# Sequence changes in an 80-residue minibinder against a Prevotella pyrophosphokinase

The target was 2-amino-4-hydroxy-6-hydroxymethyldihydropteridine pyrophosphokinase from an unclassified Prevotella; the chain used may be one domain of it.

Target sequence: MFLLNLPKAHTVMAMKQHKLIIALGANTDAGANIDLAKIHLVKLFPGMTFSTVISTEPIGIESDDFLNCIAVGTCVHNYVQVHRALRHIEKTMGSGKGERGKGIVRIDLDILYFDDKKYHEDDWRRSYVRRLLTEIGEEALIWKP

Starting binder sequence: NFTIKQLEQILKILISVLEMQKVFYSENQELLKKLEKSGDKDQEAIRQTKLALEKLEQSIAADEKDIKNVRKMIKEAKAQ

Predicted starting complex, target first:
Amino acid sequence: MFLLNLPKAHTVMAMKQHKLIIALGANTDAGANIDLAKIHLVKLFPGMTFSTVISTEPIGIESDDFLNCIAVGTCVHNYVQVHRALRHIEKTMGSGKGERGKGIVRIDLDILYFDDKKYHEDDWRRSYVRRLLTEIGEEALIWKP
Amino acid sequence: NFTIKQLEQILKILISVLEMQKVFYSENQELLKKLEKSGDKDQEAIRQTKLALEKLEQSIAADEKDIKNVRKMIKEAKAQ
């Protein structure tokens, strides 16, 4: 519904917010690690909401099944700041290269979407990612170029 | 009903978040200095940077309070 007579007197210069979508995955102590990562993300990016957590089969490694969910929200930080923060969270939670060689993923945090750009484009093709995006009401982004 | 181990994990997370928030704060302070010294002042960028600093101050204070509370909970749990 488009209104030609929008209020003029209530233009408030709002704080610029960047749209942010993050994929979470873990295959070791996975429920607990997903929960701890959610605490990190909510504290760092207030107002972030989460999909349900689902079980998926590992892709590209031999390991236990993964738990996955998707987070959506906004933040005032730029892409570089967010990316660095996610790597810091992973490090704090004990994710490292040596463990990945053994099929251990305590936590993976990947930016799927920031502002107007998709990241990790191969992940957008996975059925579980599309399902979780639909669940959080972001299915329109699946079709965005 | 958090265990001591769970409380220590939460504490580690809160400290990590606080560290990142302080880095963001410092970066926004430096950006504000550059914007205010520029000959071509971007008033909207200045306003946005000041708002980000205000929001970060609130988040830092809240997380410092949470850290104090979790440390107290750990201390009390260990004393039993």

The structures and binding changes described here are a computational model's predictions; none was measured.

## 1. L14Y and V17Y

The first variant carried two substitutions in helix 1 of the binder, L14Y and V17Y, and was predicted to bind more weakly than the starting design. L14 had rested against target K43, and Y14 did the same. V17 had touched target H40, K43 and L44, but Y17 kept only K43 and L44. Binder S16 also lost its hydrogen bond to target T92. The larger, more polar tyrosines perhaps fitted this helix-to-helix contact less well, though the pair cannot be separated. The starting design remained the running best.

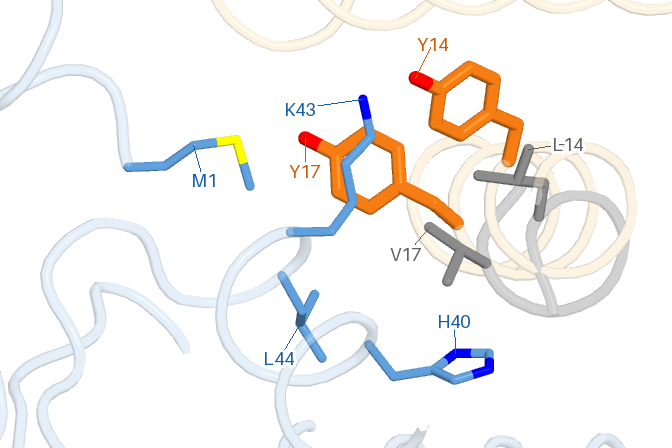
L14Y and V17Y near target H40, K43 and L44, with the old side chains in gray, the new ones in orange and the target's residues in blue. Only one of the repeated predictions is pictured each time, with dashes for its possible hydrogen bonds; the text counts only contacts that most of the models share.

## 2. K12L and I13E

K12L and I13E, neighbors in helix 1, were tried together, and the variant was expected to have reduced affinity. K12 had hydrogen-bonded to the backbone of target T92 and lain against that residue; I13 had covered target L36 and H40. In the variant the whole binder took a different pose, with L12 on target P46 and E13 beside V12 and V76, hydrogen-bonded to Q17. Placing a charge where I13 had met L36 probably disfavored the original arrangement. The running best was unchanged.

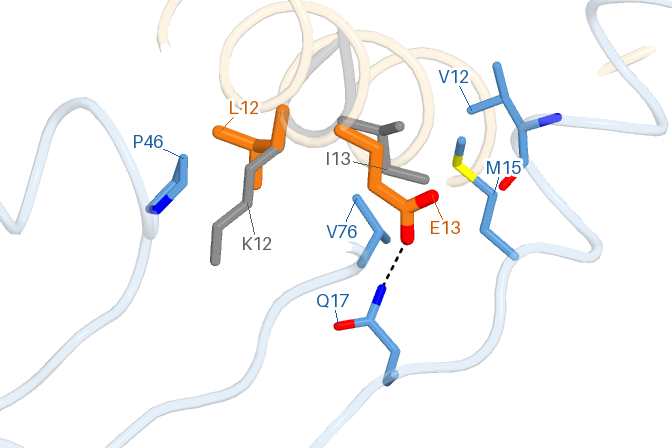
K12L and I13E near target V12, Q17, P46 and V76, with the old binder laid onto the new pose.

## 3. F24R

A single substitution, F24R, was made in helix 1, and the model predicted much weaker binding. F24 had sat against target H77 and Q81, at the junction of a loop and a helix. With R24 the model gave no reliable placement of the binder, so no new contacts can be described. The result suggests that a long, charged side chain was a poor replacement for the aromatic ring here. The starting design was kept.

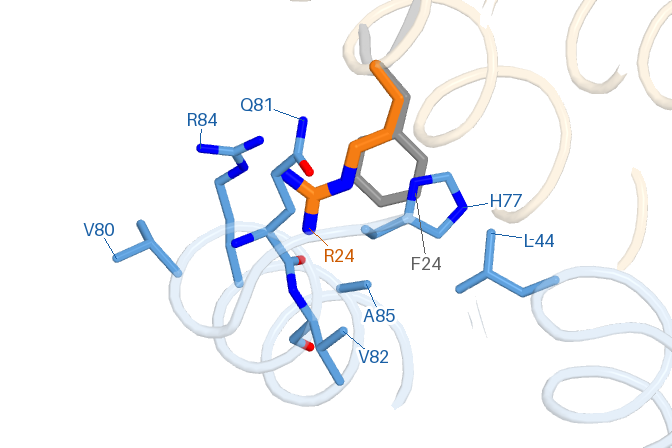
F24R near target H77, Q81 and R84, with the variant laid onto the earlier design's pose.

## 4. E27Q

E27Q replaced an acid in helix 1 with its neutral counterpart, and the variant was predicted to bind about as tightly as the running best. E27 had paired with target Q81 through a hydrogen bond and with R84 through a salt bridge. Q27 kept the first and lost the second. Around it, the backbone of binder S16 gained a hydrogen bond to target H88 and V23 reached R84, while L14 lost K43 and V17 lost H40. These gains may have offset the losses. The substitution was not carried forward.

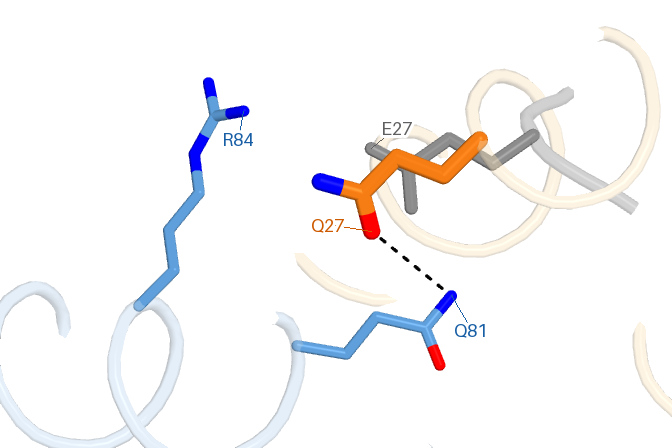
E27Q near target Q81 and R84.

## 5. F24Y and D66P

F24Y in helix 1 was combined with D66P in helix 2, and the variant was much less likely to bind, by the model. Y24 held the same target residues as F24, H77 and Q81, and added a hydrogen bond to the backbone of Q81. At the other site, D66 had formed a salt bridge with target K43, whereas P66 made no lasting contact. Proline is a poor fit within a helix, so D66P probably contributed, but the share due to F24Y remains unknown. The running best stood.

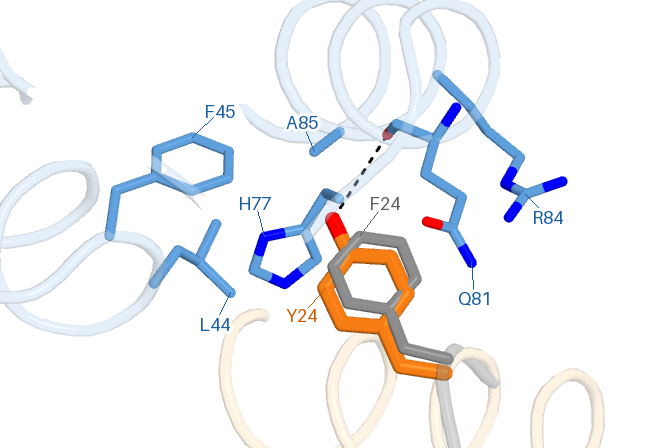
F24Y near target H77, Q81 and R84.

## 6. F24T and K55Y

This variant paired F24T in helix 1 with K55Y in helix 2, and its expected affinity was essentially unchanged. T24 made only slight contact with target Q81 and R84, giving up H77. K55 had touched target M15 alone, but Y55 spread over P7, V12, M15 and V76. Binder E27 lost its hydrogen bond to Q81, and Q48 lost one to the backbone of A14. The broader contact of the aromatic ring at 55 may have compensated for the small side chain at 24. Neither substitution was retained.

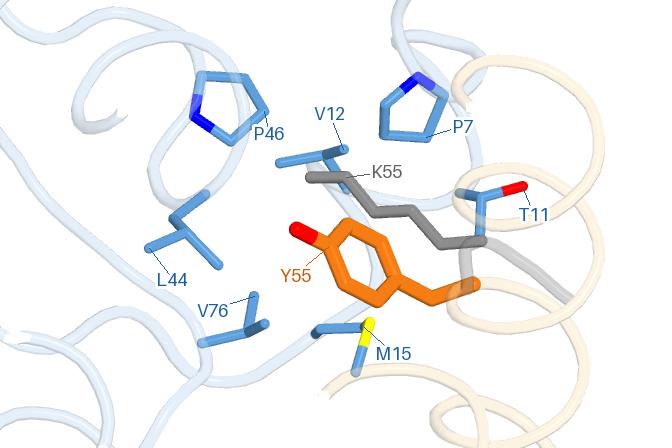
K55Y near target P7, V12, M15 and V76.

## 7. E27D

E27D shortened the acid in helix 1 while keeping its charge, and the variant was predicted to bind more tightly than the running best. D27 made the same contacts as E27, a hydrogen bond to target Q81 and a salt bridge with R84. The one listed gain lay elsewhere, a hydrogen bond from the backbone of binder S16 to target H88. E27Q had gained that bond too without a predicted benefit, so the contacts do not fully explain the result. The variant became the running best, and D27 was carried forward.

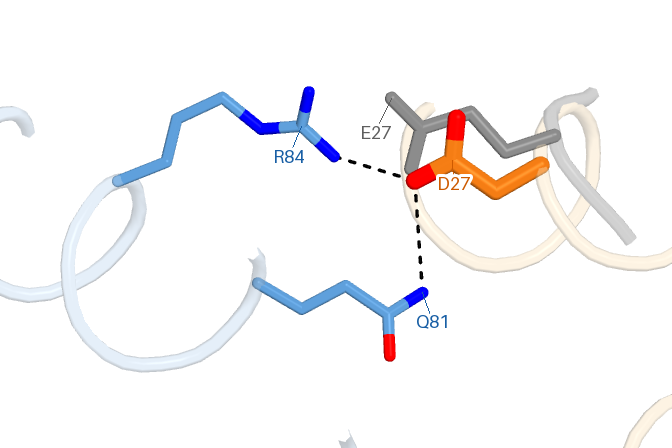
E27D near target Q81 and R84.

## 8. E19R and D66E

E19R in helix 1 and D66E in helix 2 were tested together, and the variant was predicted to bind about equally well. E19 had both hydrogen-bonded to target H88 and lain against it; R19 kept only the second contact. E66 preserved the salt bridge that D66 made with target K43. The retained acid may explain why position 66 tolerated this change, in contrast to the variant containing P66. The E27D design remained the running best.

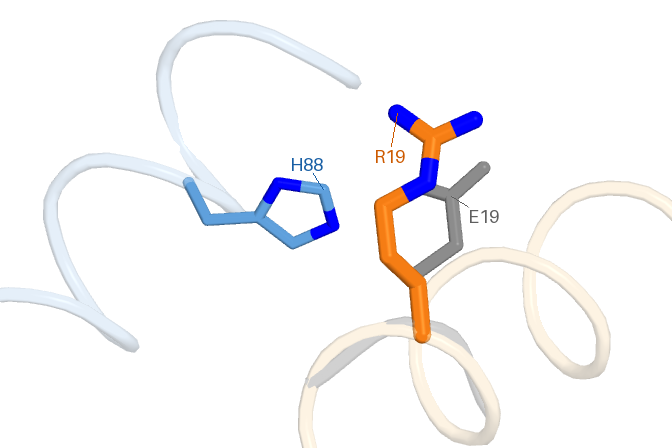
E19R near target H88.

## 9. L14H and R47E

With L14H in helix 1 and R47E in helix 2, predicted binding was nearly level with the running best. L14 had only grazed target K43, while H14 lay against it and formed a hydrogen bond. R47 had hydrogen-bonded to the backbone of target A14, a contact that E47 did not replace. Binder D66 also lost its salt bridge with K43. The gain at 14 may have been balanced by these losses, but the two effects were not isolated. The variant was not adopted.

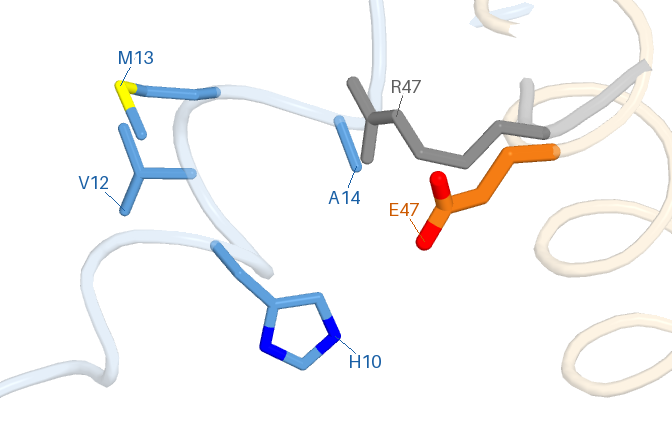
R47E near target V12, M13 and A14.

## 10. D27N and L56F

D27N in helix 1 was joined by L56F in helix 2, and the combination was expected to hurt binding. D27 had held target Q81 by a hydrogen bond and R84 by a salt bridge; N27 made only a faint contact with Q81. F56 gained ground, covering V76 and H77 where L56 had scarcely met H77. Target H88 lost hydrogen bonds to the backbone of binder S16 and to E19. Losing the charge opposite R84 may have mattered, although E27Q had lost the same bridge at little predicted cost. D27 stayed in the running best.

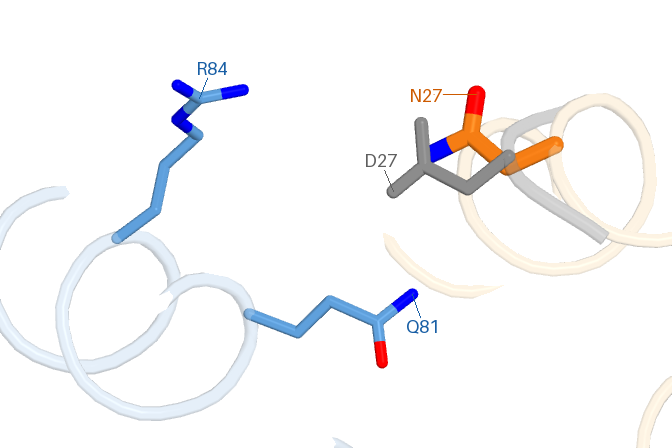
D27N near target Q81 and R84.

## 11. F24N

F24N returned to the aromatic position in helix 1, and the model predicted far weaker binding. In the running best, F24 lay against target H77, Q81 and A85. No dependable pose was obtained with N24, so its contacts cannot be given. A small polar side chain probably could not replace the broad nonpolar surface of phenylalanine. F24 was therefore retained.

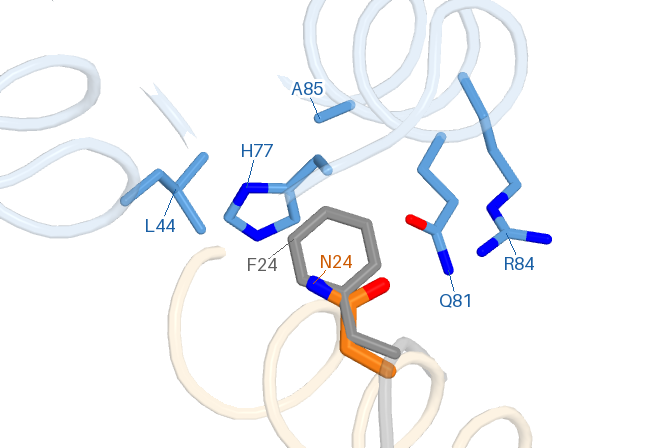
F24N near target H77, Q81 and A85.

## 12. Q9R and K55Y

Q9R near the start of helix 1 was combined with K55Y in helix 2, and the variant was expected to have enhanced affinity. Q9 had only brushed target L36. R9 lay against L36, formed a salt bridge with D29 and hydrogen-bonded to N33. Y55 again covered P7, V12, M15 and V76, where K55 had met M15 alone. These gains came despite lost hydrogen bonds from K12 to the backbone of T92 and from E19 to H88. The positive charge of R9 suits D29, but the benefit cannot be divided between the two substitutions. Both entered the new running best.

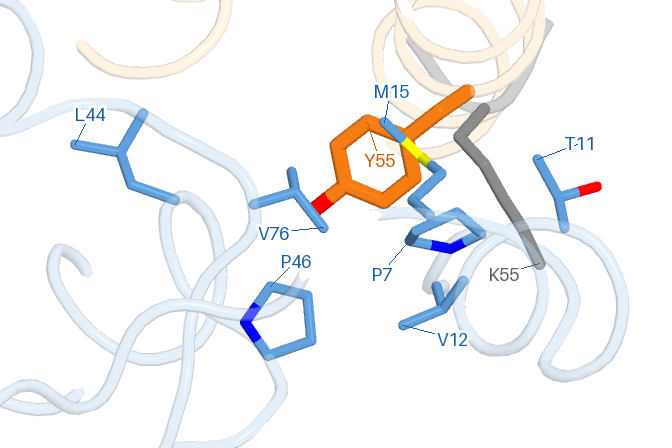
K55Y near target P7, V12, M15 and V76, in the variant that also carried Q9R.

## 13. I13L and D63Y

I13L in helix 1 and D63Y in helix 2 were introduced together, and the variant was predicted to bind worse. I13 had touched target L36, H40 and M93, whereas L13 shifted to I39, H40 and K43. D63 had formed a salt bridge with K43; Y63 instead lay against K43 and hydrogen-bonded to its backbone. Binder R9 lost all three of its partners, D29, N33 and L36. Losing that charged pairing probably weakened the predicted interface, but neither substitution can be blamed alone. The running best was unchanged.

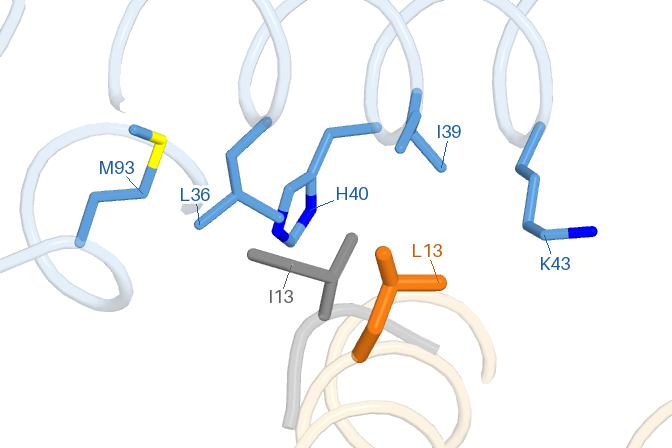
I13L near target L36, I39, H40 and K43.

## 14. R9Y and A52I

R9Y in helix 1 accompanied A52I in helix 2, and little change in affinity was predicted. Y9 still covered target L36 but gave up the salt bridge with D29 and the hydrogen bond to N33. I52 made firm contact with target M15, which A52 had hardly reached. Binder K12 also regained its hydrogen bond to the backbone of T92. The larger nonpolar side chain at 52 may have offset the loss of charge at 9. R9 and A52 were kept.

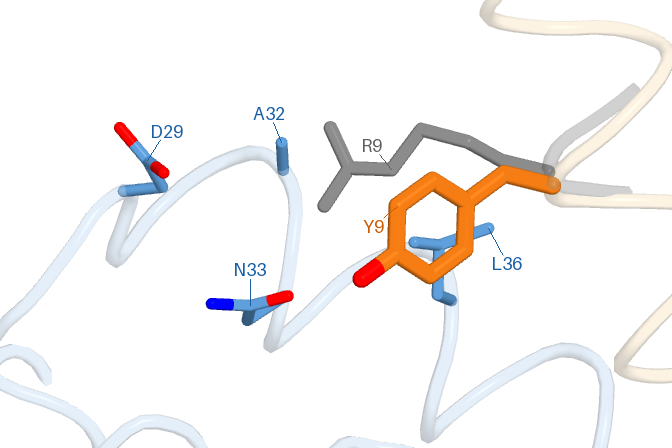
R9Y near target D29, N33 and L36.

## 15. I13A and A52I

I13A in helix 1 was tested with A52I in helix 2, and the variant was more likely to bind, by the model. A13 touched only target H40, giving up L36 and M93. I52 again rested firmly on M15, and K12 recovered its hydrogen bond to the backbone of T92. Binder S16 lost a hydrogen bond to H40, and E54 lost contact with T11. The added nonpolar surface at 52 probably helped; whether the smaller residue at 13 did so by itself is unresolved. Both substitutions were carried into the new running best.

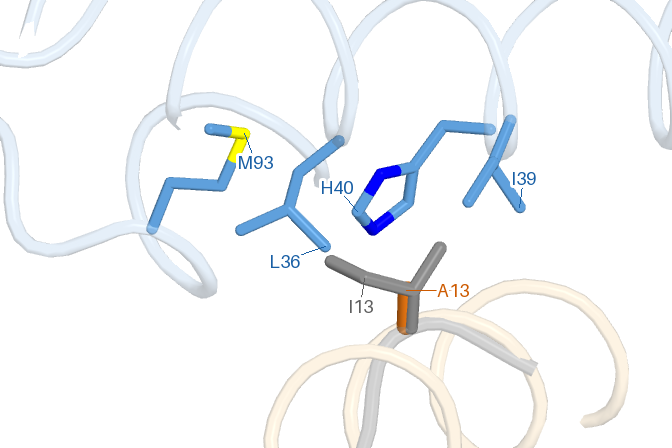
I13A near target L36, H40 and M93.

## 16. M20W and Q58N

M20W in helix 1 and Q58N in helix 2 were combined, and the variant was expected to bind more weakly. W20 met the same target residues as M20: L44, R84, A85 and H88. The clearer change was at 58. Q58 had touched P7 and T11 and hydrogen-bonded to both T11 and the backbone of K8, while N58 held no stable contact. The shorter side chain perhaps could not reach these partners, though a cost from the bulkier W20 cannot be excluded. The running best was retained.

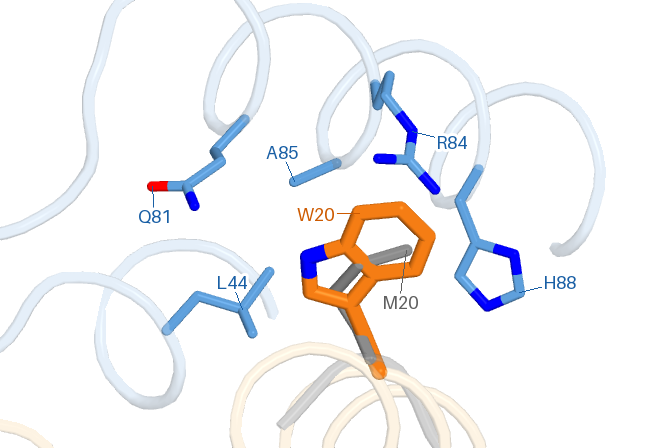
M20W near target L44, R84, A85 and H88.

## 17. L14E and S59F

L14E in helix 1 was paired with S59F in helix 2, and the model predicted reduced affinity. E14 stayed against target K43 and added a salt bridge with it. F59 moved onto P46, whereas S59 had made slight contact with P7. Elsewhere, binder I10 lost I39, M20 lost R84 and Q58 lost its hydrogen bond to T11. The new charge pairing evidently did not make up for the other changes in the model, and the contacts do not show which substitution was responsible. L14 and S59 remained.

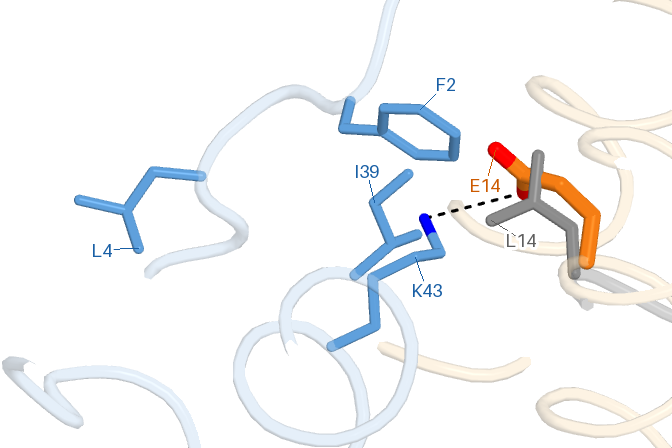
L14E near target K43 and I39.

## 18. Q21H and K65I

Q21H in helix 1 and K65I in helix 2 together left predicted binding roughly where it was. Q21 had hydrogen-bonded to the backbone of target K43 and lain against L44; H21 kept only L44. K65 had rested on target N5, which I65 hardly met. These lost contacts appear to have been of minor importance in the model, or to have been offset in ways the contacts do not reveal. The running best did not change.

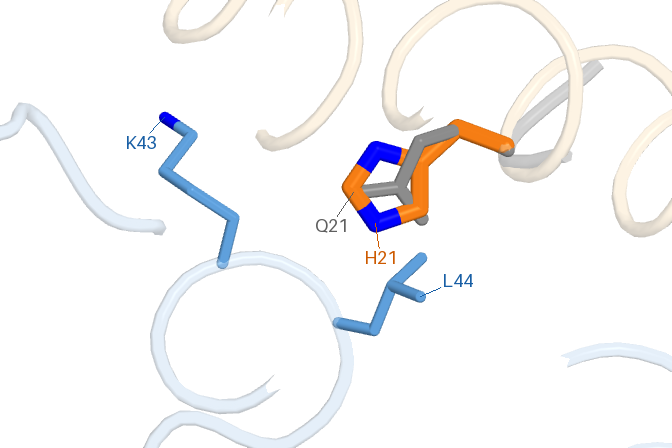
Q21H near target K43 and L44.

## 19. R9Y and V17Q

R9Y and V17Q, both in helix 1, were made together, and the variant was predicted to bind much more weakly. Y9 again kept target L36 but lost D29 and N33. V17 had covered H40, K43 and L44, and Q17 retained K43 alone. Binder M20 lost L44, and Q21 lost both L44 and its hydrogen bond to the backbone of K43. A polar side chain at 17 probably suited this nonpolar contact poorly; R9Y may also have contributed. The variant was not adopted.

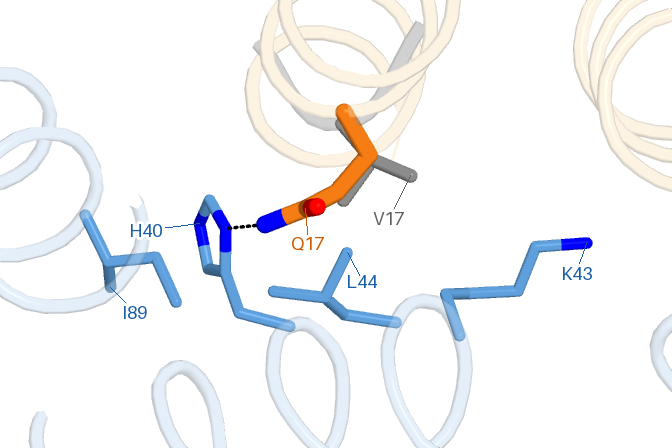
V17Q near target H40, K43 and L44.

## Final design

The best design overall was the variant from section 15, which carried Q9R, I13A, E27D, A52I and K55Y. It was predicted to bind far more tightly than the starting design.

Final binder sequence: NFTIKQLERILKALISVLEMQKVFYSDNQELLKKLEKSGDKDQEAIRQTKLILEYLEQSIAADEKDIKNVRKMIKEAKAQ

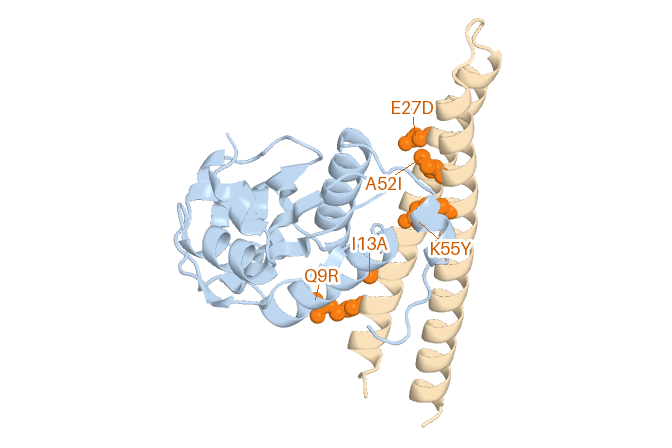
The whole final complex, with the target in pale blue, the binder in pale orange and the side chains that differ from the start as orange spheres.

## What this target wants from a binder

The predictions favored a helix 1 that presents nonpolar side chains to the target's helices, with charged residues at its edges. At 24, phenylalanine against H77 and Q81 was the safest choice: arginine and asparagine were each predicted to be very costly alone, and threonine was tolerated only alongside K55Y. Valine at 17, facing H40, K43 and L44, was also favored over tyrosine or glutamine, although both were tested in pairs. At 27, a short acid near Q81 and R84 was preferred.

At 9, arginine suited D29 and N33, though its benefit was never isolated. Alanine was acceptable at 13, where glutamate and leucine appeared only in weaker predicted pairs.

In helix 2, the predictions favored an aromatic ring at 55, over P7, V12, M15 and V76, and isoleucine at 52, against M15. Glutamine at 58 is worth keeping for T11 and K8. An acid at 66 can pair with K43, and proline there is best avoided. Extra contacts alone were not a reliable guide: glutamate at 14 gained a salt bridge with K43, yet its variant was predicted to bind worse.